# Fitting a nanobody to an Ignavibacteria transcriptional regulator

How does a binder grip a surface where aromatic and aliphatic side chains lie beside arginines and polar groups? It has to cover the greasy patches without leaving polar atoms stranded from water and partners. The target here is a transcriptional regulator from Ignavibacteria, possibly a single domain of it, and the binder is a nanobody. Nothing is measured in an assay: all structures and effects on binding are computed.

Target sequence: MKNKFALVFFLLSFYANQLFSQQGEYPLVSVPQTHDRDIPSGWLLGGSNPQDYAVGVDLGENVSGYASAYLKAVSSKPVGFVTLMQNFKANNYRAQRIKLSASIKTKYLAGWAALWMRVNDIGGKPLSFDDMRNRPLVGTSEWTMVEVVLDVPSISDEISFGLLLQGKGQIWIDNIKISIVNNDVPVTDVLKNKSESYSPKNLDFEE

Starting nanobody: QVQLVESGGGLVQPGRSLRLSCAASGYTFGLFFSAWYRQAPGKQRELVASIFMFSFINYADSVKGRFTISRDNGKNTVYLQMNSLKPEDTAVYYCNVDFLDYWGQGTQVTVSS

The two are predicted to dock like this:
């Protein structure tokens, strides 16, 4: 999906909500711009119920530089999830193994959170994927390094990644890096079932 | 042009089942998010079920154990299996994909004796 289309979608939703909330009270007062909904430049906000969450930049929390991004539940009973994410073309990473790393801080997570990444082909079929389902972020933790490691097959078209929050609490992310790593670094791909075989092996008896 | 067409609603007695379908045309689900929402008269639209990617599945508490979301990428279709229907499930049901701010006409589900 094109980033320009997603940005226009969110901006239109924002403007519609502002206009609707102001119809019964023509403004003699400037409409407040909440910084809790400030999507960082270059990022996309998604989710099943993003209105139950806030996103923003925290100038008082960071590992590097002067700021970090955060997701926070703002409902007492949040439904669904929110994600702060990006998409980019896989071209420079094909036939490579990549590592997504980030520093993550959490407070009072009652549900769970994750750093996630997906690699897909041109038709949208997932080729490799990790949403940390076997090691979700929970509770309260000071800044900790989190890593996702995936293969990017030669047929890959797009890579998506992000930070996800489901339920109460707040999560911060900083110091995000994507790097090419060698095959000595084990993958964290949750799609691989290493015990299953989907094709025959050693048919020419030369392995 | 993207079109989302919900179908499969109807009038049913409590305890019966319905299966909703959401078919896309002009768009191949690419398909990191699929969801069903519902809106009863006088209420806000609420999440019923969602799939993020293919493994992160959520249900509203009121439908857990009764409803199942699924998806067939080959048919470009999202489904909602609704079992043990109750009068409080009465609503217009809408699908959503890939976080688009686009909504079809929906499909009416009415559960009454």
């Amino acid at each position: 999906m094109k980033n320009k289309f997603a940005l226009v979608f969110f901006l239109l939703s924002f403007y519609a909500n502002q206009l609707f909330s102001q119809q019964g009270e023509y403004p003699l007062v400037s409409v407040p711009q909440t910084h809790d909904r400030d999507i960082p430049s270059g990022w996309l906000l998604g989710g099943s119920n993003p209105q139950d969450y806030a996103v923003g930049v925290d100038l008082g929390e960071n590992v590097s530089g002067y700021a970090s991004a955060y997701l926070k539940a703002v409902s007492s009973k949040p439904v669904g999830f929110v994600t702060l994410m990006q998409n980019f073309k896989a071209n420079n990473y094909r036939a490579q193994r990549i590592k997504l790393s980030a520093s993550i801080k959490t407070k009072y997570l009652a549900g769970w959170a994750a750093l996630w990444m997906r690699v897909n082909d041109i038709g949208g079929k997932p080729l490799s994927f990790d949403d940390m389902r076997n090691r979700p972020l929970v509770g309260t933790s000071e800044w900790t390094m989190v890593e996702v490691v995936l293969d990017v097959p030669s047929i890959s078209d797009e890579i998506s990644f992000g930070l996800l929050l489901q339920g109460k609490g707040q999560i911060w992310i900083d110091n995000i890096k994507i790097s090419i790593v060698n095959n000595d670094v084990p993958v964290t791909d949750v799609l691989k079932n290493k015990s299953e075989s989907y094709s025959p092996k050693n048919l020419d008896f030369e392995e | 042009q993207v079109q989302l067409v919900e179908s499969g609603g109807g009038l049913v007695q409590p305890g019966r089942s319905l299966r909703l379908s959401c078919a896309a045309s002009g768009y191949t689900f690419g398909l990191f998010f699929s969801a069903w929402y519902r809106q009863a008269p006088g209420k806000q639209r609420e999440l019923v079920a969602s799939i993020f990617m293919f493994s992160f599945i959520n249900y509203a508490d009121s439908v857990k154990g009764r409803f199942t979301i699924s998806r067939d990428n080959g048919k470009n279709t999202v489904y909602l299996q609704m079992n043990s229907l109750k009068p409080e499930d009465t609503a217009v049901y809408y699908c959503n994909v890939d976080f688009l701010d686009y909504w079809g006409q929906g499909t009416q589900v009415t559960v009454s004796s």

Residues are numbered sequentially along each chain, not by an antibody scheme. Each variant is made from, and compared with, the best design so far, called the template.

## 1. F54I

Problem: Binder F54, in CDR2, rests against target P126, F129 and L191. Is predicted binding weaker or stronger with F54I?

Solution: Stronger, and F54I joins the template. Isoleucine keeps the same partners in a shifted pose. This hydrophobic patch apparently needs no ring, though the contacts do not explain the gain.

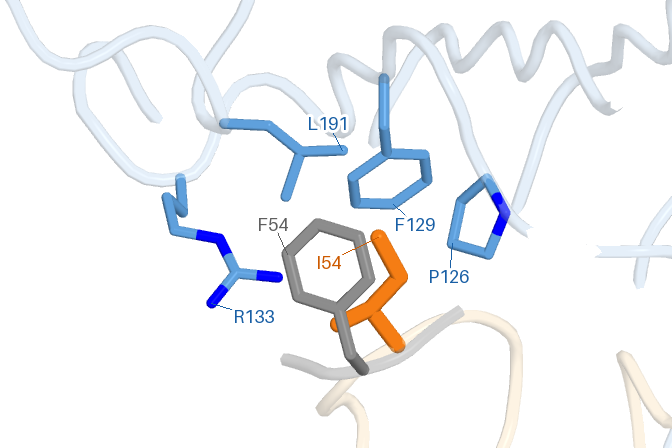
F54I beside target P126, F129, R133 and L191, with the old side chain gray, the new one orange and target residues blue. Only one of the repeated predictions is pictured each time, with dashes for its possible hydrogen bonds; the text goes by what most predictions agree on, which may be fewer bonds.

## 2. N58R

Problem: Binder N58, in CDR2, hydrogen-bonds to target Q166. Where does the N58R variant stand relative to the template in predicted binding?

Solution: Far behind. No reliable pose emerges, so there are no contacts to read. A long, positive side chain may be hard to accommodate here.

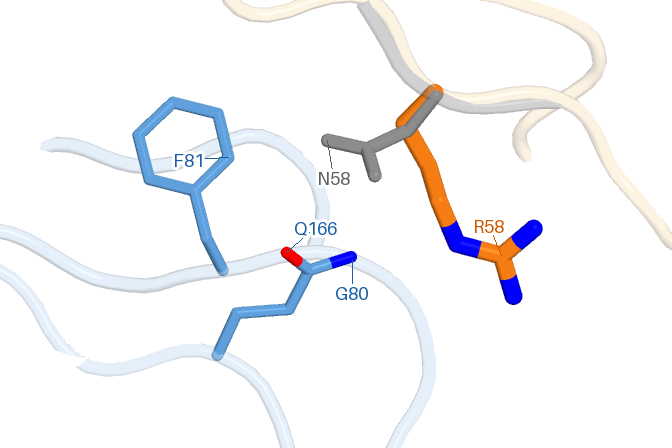
N58R laid onto the template's pose, near target G80, F81 and Q166.

## 3. S50H

Problem: Binder S50, in CDR2, only grazes target S48 and F81. Imagine a version differing only by S50H. How would its predicted affinity compare?

Solution: It is roughly unchanged, so the template stays. Histidine lies against both residues and hydrogen-bonds to S48, but binder F56 loses target F81 as the pose shifts. Gain and loss may cancel.

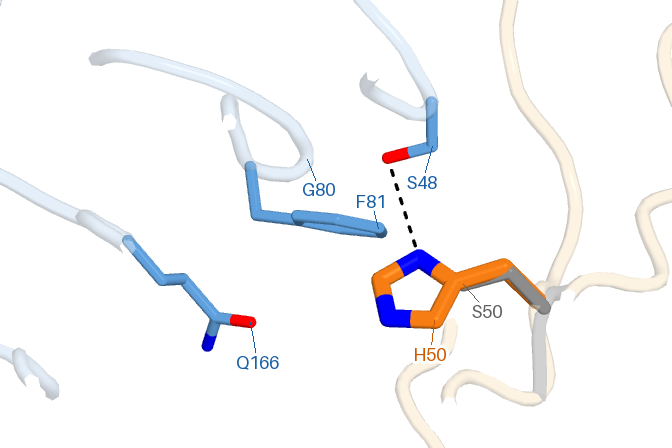
S50H with target S48, G80, F81 and Q166.

## 4. F56L

Problem: Binder F56, in CDR2, contacts target F81, W112, L164 and Q166. Would F56L be worth keeping for binding?

Solution: Not especially; predicted binding barely changes, and F56 stays. Leucine gives up Q166 but still reaches F81, W112 and L164, which suggests that the hydrophobic contacts matter most.

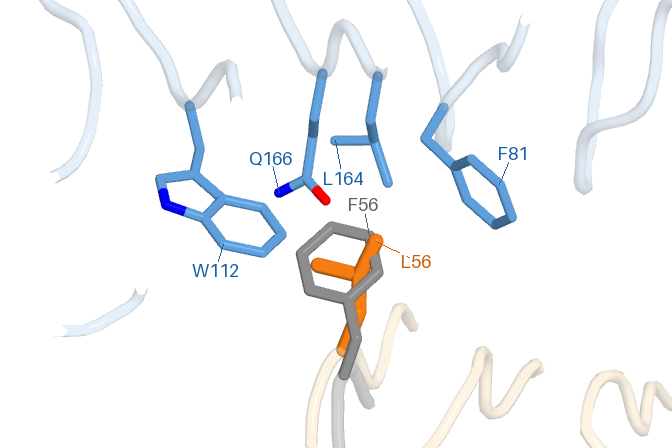
F56L with target F81, W112, L164 and Q166.

## 5. S55D

Problem: Binder S55, in CDR2, hydrogen-bonds to target R133. Predict the direction in which S55D shifts affinity.

Solution: Upward; predicted affinity rises, and the template becomes F54I/S55D. Aspartate forms a salt bridge with R133. Its carboxylate probably suits the positive guanidinium group better than a neutral hydroxyl does.

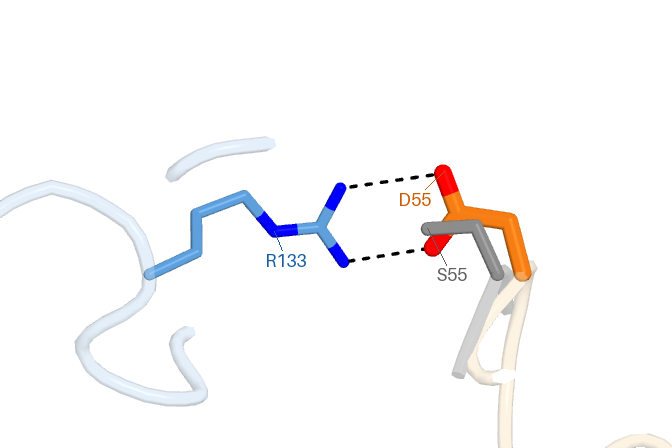
S55D with target R133.

## 6. F99V

Problem: Binder F99, in CDR3, lies across target G46, G47, F81, T83 and M85. Is predicted binding weaker or stronger with F99V?

Solution: Much weaker. Valine reaches only G46. In the shifted pose, binder M53 loses target R118, binder F56 loses target L164, and binder R71 nears the like-charged R118. Glycines leave backbone exposed for a flat ring to cover, and valine is probably too small for that job.

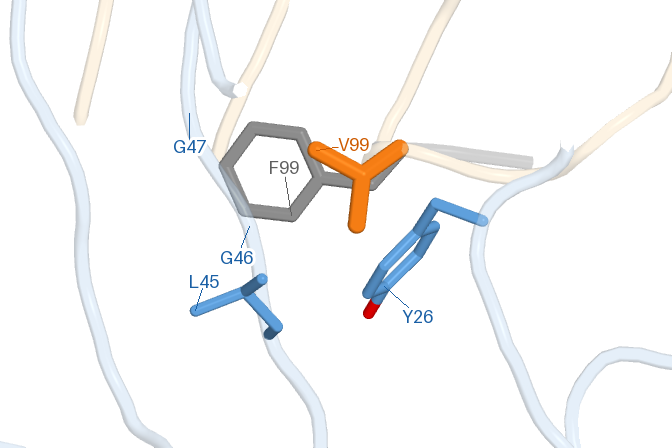
F99V with target Y26, L45, G46 and G47, the old binder laid onto the new pose.

## 7. F99L

Problem: With binder F99 still spanning the target's glycines, F81, T83 and M85, where does F99L stand against the template in predicted binding?

Solution: Far behind. Leucine covers G46 and G47 but misses the rest, and binder M53 again loses target R118. Hydrophobicity alone seems insufficient without the ring's reach and flatness.

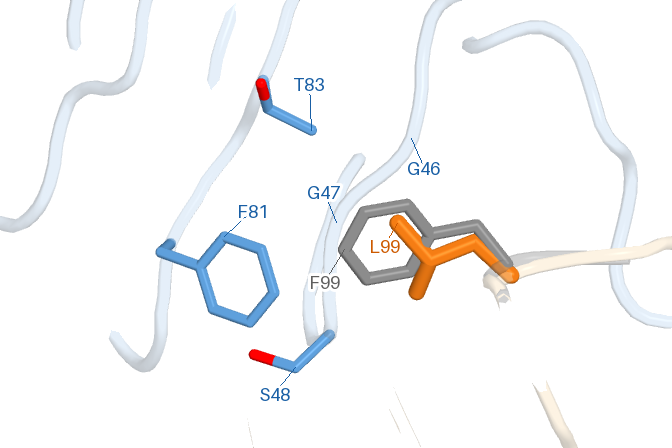
F99L with target G46, G47, S48, F81 and T83, the old binder laid onto the new pose.

## 8. F99Y

Problem: Imagine F99Y, which adds a hydroxyl to the binder ring lying on that same target patch. How would predicted affinity compare?

Solution: It is far lower, and the model finds no dependable pose. The hydroxyl may lack room or a polar partner. Together with valine and leucine, this suggests a site closely matched to phenylalanine, which stays.

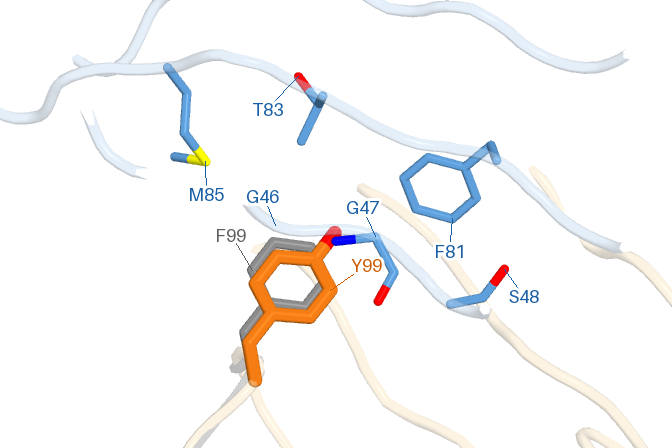
F99Y laid onto the template's pose, near target G46, G47, S48, F81, T83 and M85.

## 9. F56I

Problem: Binder F56 sits among target F81, W112, L164 and Q166. Would F56I be worth keeping for binding?

Solution: No, predicted binding declines. Isoleucine retains only W112, and binder M53 loses target R118. Since leucine is tolerated, shape is the likely cause: isoleucine branches closer to the backbone and may not spread across the patch.

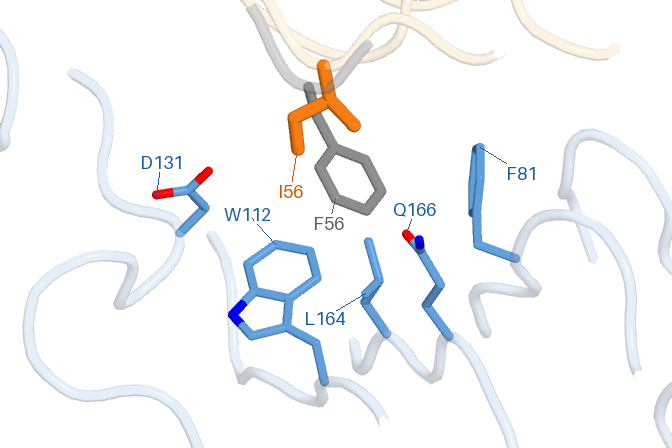
F56I with target F81, W112, D131, L164 and Q166.

## 10. F52I

Problem: Binder F52, in CDR2, nestles against target F81, W116 and L164. Predict the direction in which F52I shifts affinity.

Solution: Sharply downward, by prediction, so F52 stays. No trustworthy pose remains to show why, but a smaller, branched side chain plausibly cannot replace a ring among these aromatic neighbours.

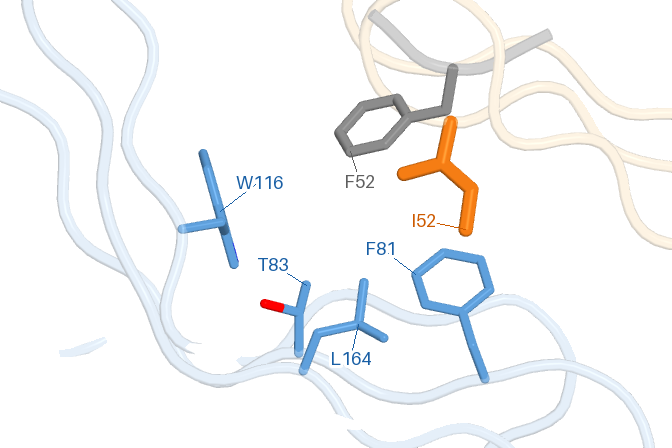
F52I with target F81, T83, W116 and L164.

## 11. F33Y

Problem: Binder F33, in CDR1, leans on target S48 and F81. Is predicted binding weaker or stronger with F33Y?

Solution: Neither, and F33 stays. Tyrosine keeps both partners, so a hydroxyl seems tolerable here. As the pose shifts, binder F52 gains target T83, while target R118 loses binder M53 and comes near the like-charged binder R71.

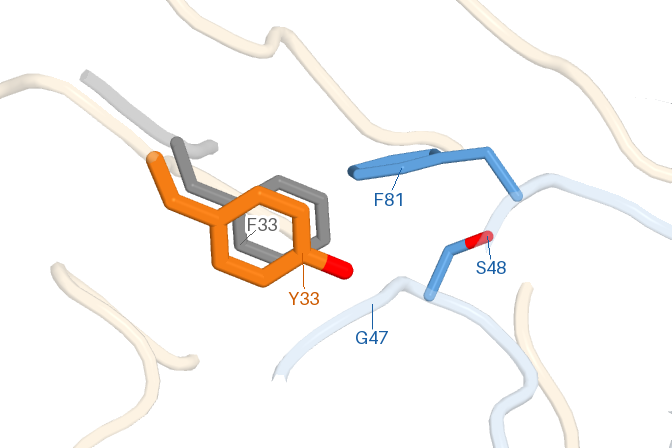
F33Y with target G47, S48 and F81.

## 12. N58D

Problem: In the current template, binder N58 merely brushes target F81 and Q166. Where does N58D stand in predicted binding?

Solution: Ahead, and the template becomes F54I/S55D/N58D. Aspartate hydrogen-bonds to Q166, although binder F56 loses target L164. A short, charged acceptor probably engages the glutamine amide more firmly, which also fits the poor result with long, positive arginine.

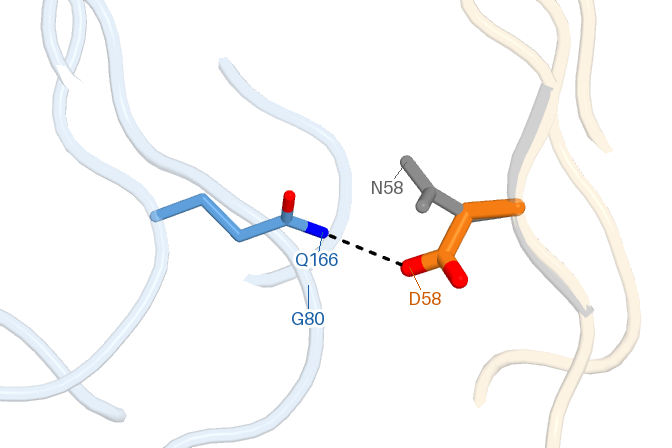
N58D with target G80 and Q166, the old binder laid onto the new pose.

## 13. M53L

Problem: Binder M53, in CDR2, touches target W116, R118 and F129. Imagine a version differing only by M53L. How would predicted affinity compare?

Solution: It is comparable, and M53 stays. Leucine keeps W116 and F129, while R118 loses both this contact and its hydrogen bond to the backbone of binder G30. Covering the aromatic residues may be this position's main job.

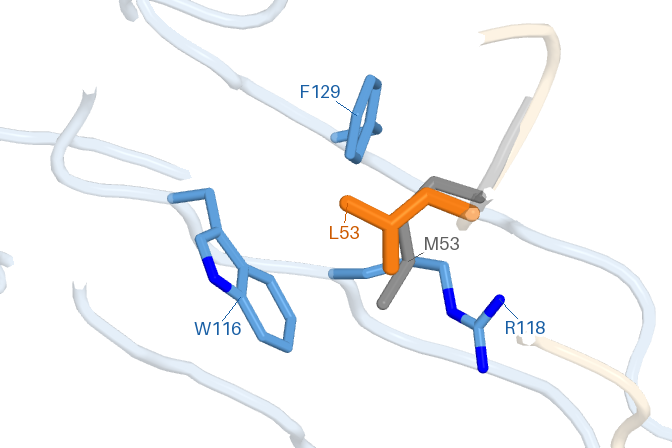
M53L with target W116, R118 and F129.

## 14. F56S

Problem: Binder F56 now contacts target F81, W112 and Q166. Would F56S be worth keeping for binding?

Solution: No, predicted binding declines steeply. Serine leaves those partners and only skims target D131 and R133. Read alongside leucine and isoleucine, this suggests the position needs hydrophobic bulk that reaches F81 as well as W112.

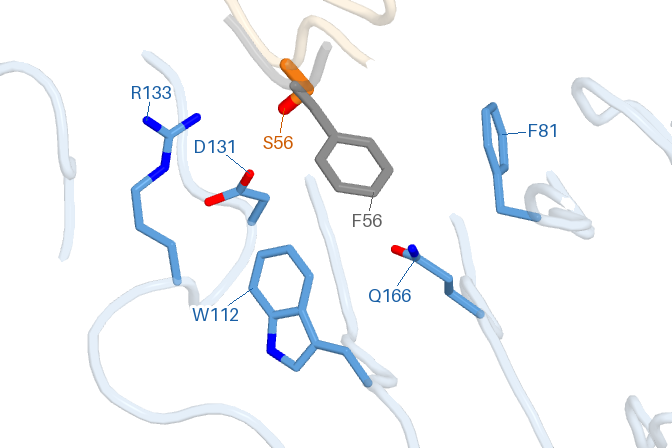
F56S with target F81, W112, D131, R133 and Q166.

## 15. F29S

Problem: Binder F29, in CDR1, has no lasting contact with the target. Predict the direction in which F29S shifts affinity.

Solution: Neither direction; affinity is expected to stay about level, and F29 remains. Serine grazes target G124, and the backbone of binder G30 loses its hydrogen bond to target R118. The ring probably contributes little to the interface.

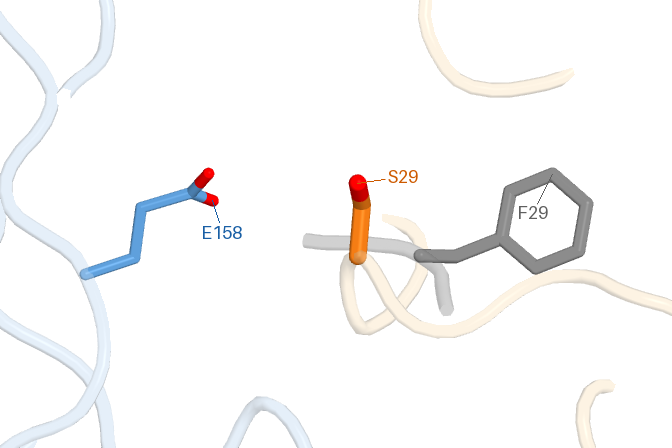
F29S with target E158.

## 16. D101E

Problem: Binder D101, in CDR3, touches and hydrogen-bonds to target S30. Is predicted binding weaker or stronger with D101E?

Solution: Neither, so D101 stays. Glutamate makes no persistent target contact. In the shifted pose, binder F52, F56 and L100 gain target T83, L164 and P50 respectively, while binder M53 and F99 lose target R118 and T83. Either these changes balance or the S30 bond matters little.

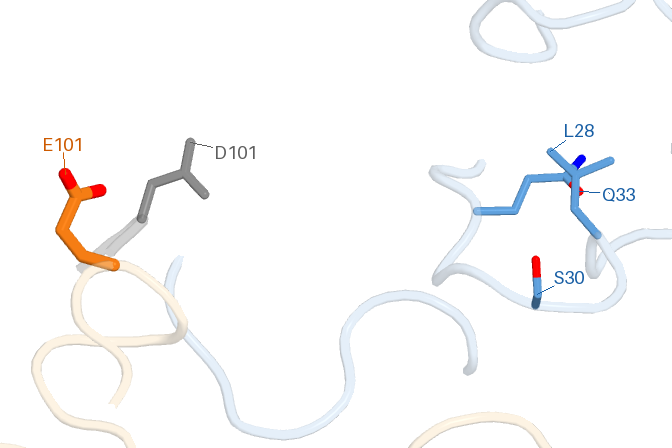
D101E with target L28, S30 and Q33.

## What this target wants

The best design is F54I/S55D/N58D, with all its edits in CDR2. It is predicted to bind far better than the starting nanobody, and its interface is modelled with confidence.

Final nanobody: QVQLVESGGGLVQPGRSLRLSCAASGYTFGLFFSAWYRQAPGKQRELVASIFMIDFIDYADSVKGRFTISRDNGKNTVYLQMNSLKPEDTAVYYCNVDFLDYWGQGTQVTVSS

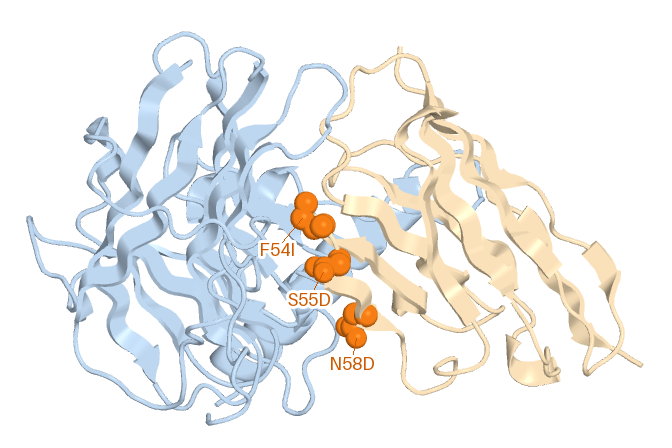
The final complex, with the target pale blue, the binder pale orange and side chains that differ from the start as orange spheres.

The predictions favor a hydrophobic core around target F81. Binder F99 covers target G46, G47, F81, T83 and M85, while binder F52 meets target F81, W116 and L164; both are best left as phenylalanine. Binder position 56 takes phenylalanine or leucine against target F81 and W112. Nearby, the binder does well with isoleucine at 54, methionine or leucine at 53, and phenylalanine or tyrosine at 33.

Around this core, the predictions favor short acidic side chains: binder D55 for target R133 and binder D58 for target Q166. The edits tried at binder positions 29, 50 and 101 make little predicted difference.

The binder edits that the predictions disfavor are valine, leucine or tyrosine at 99, isoleucine at 52, isoleucine or serine at 56, and arginine at 58.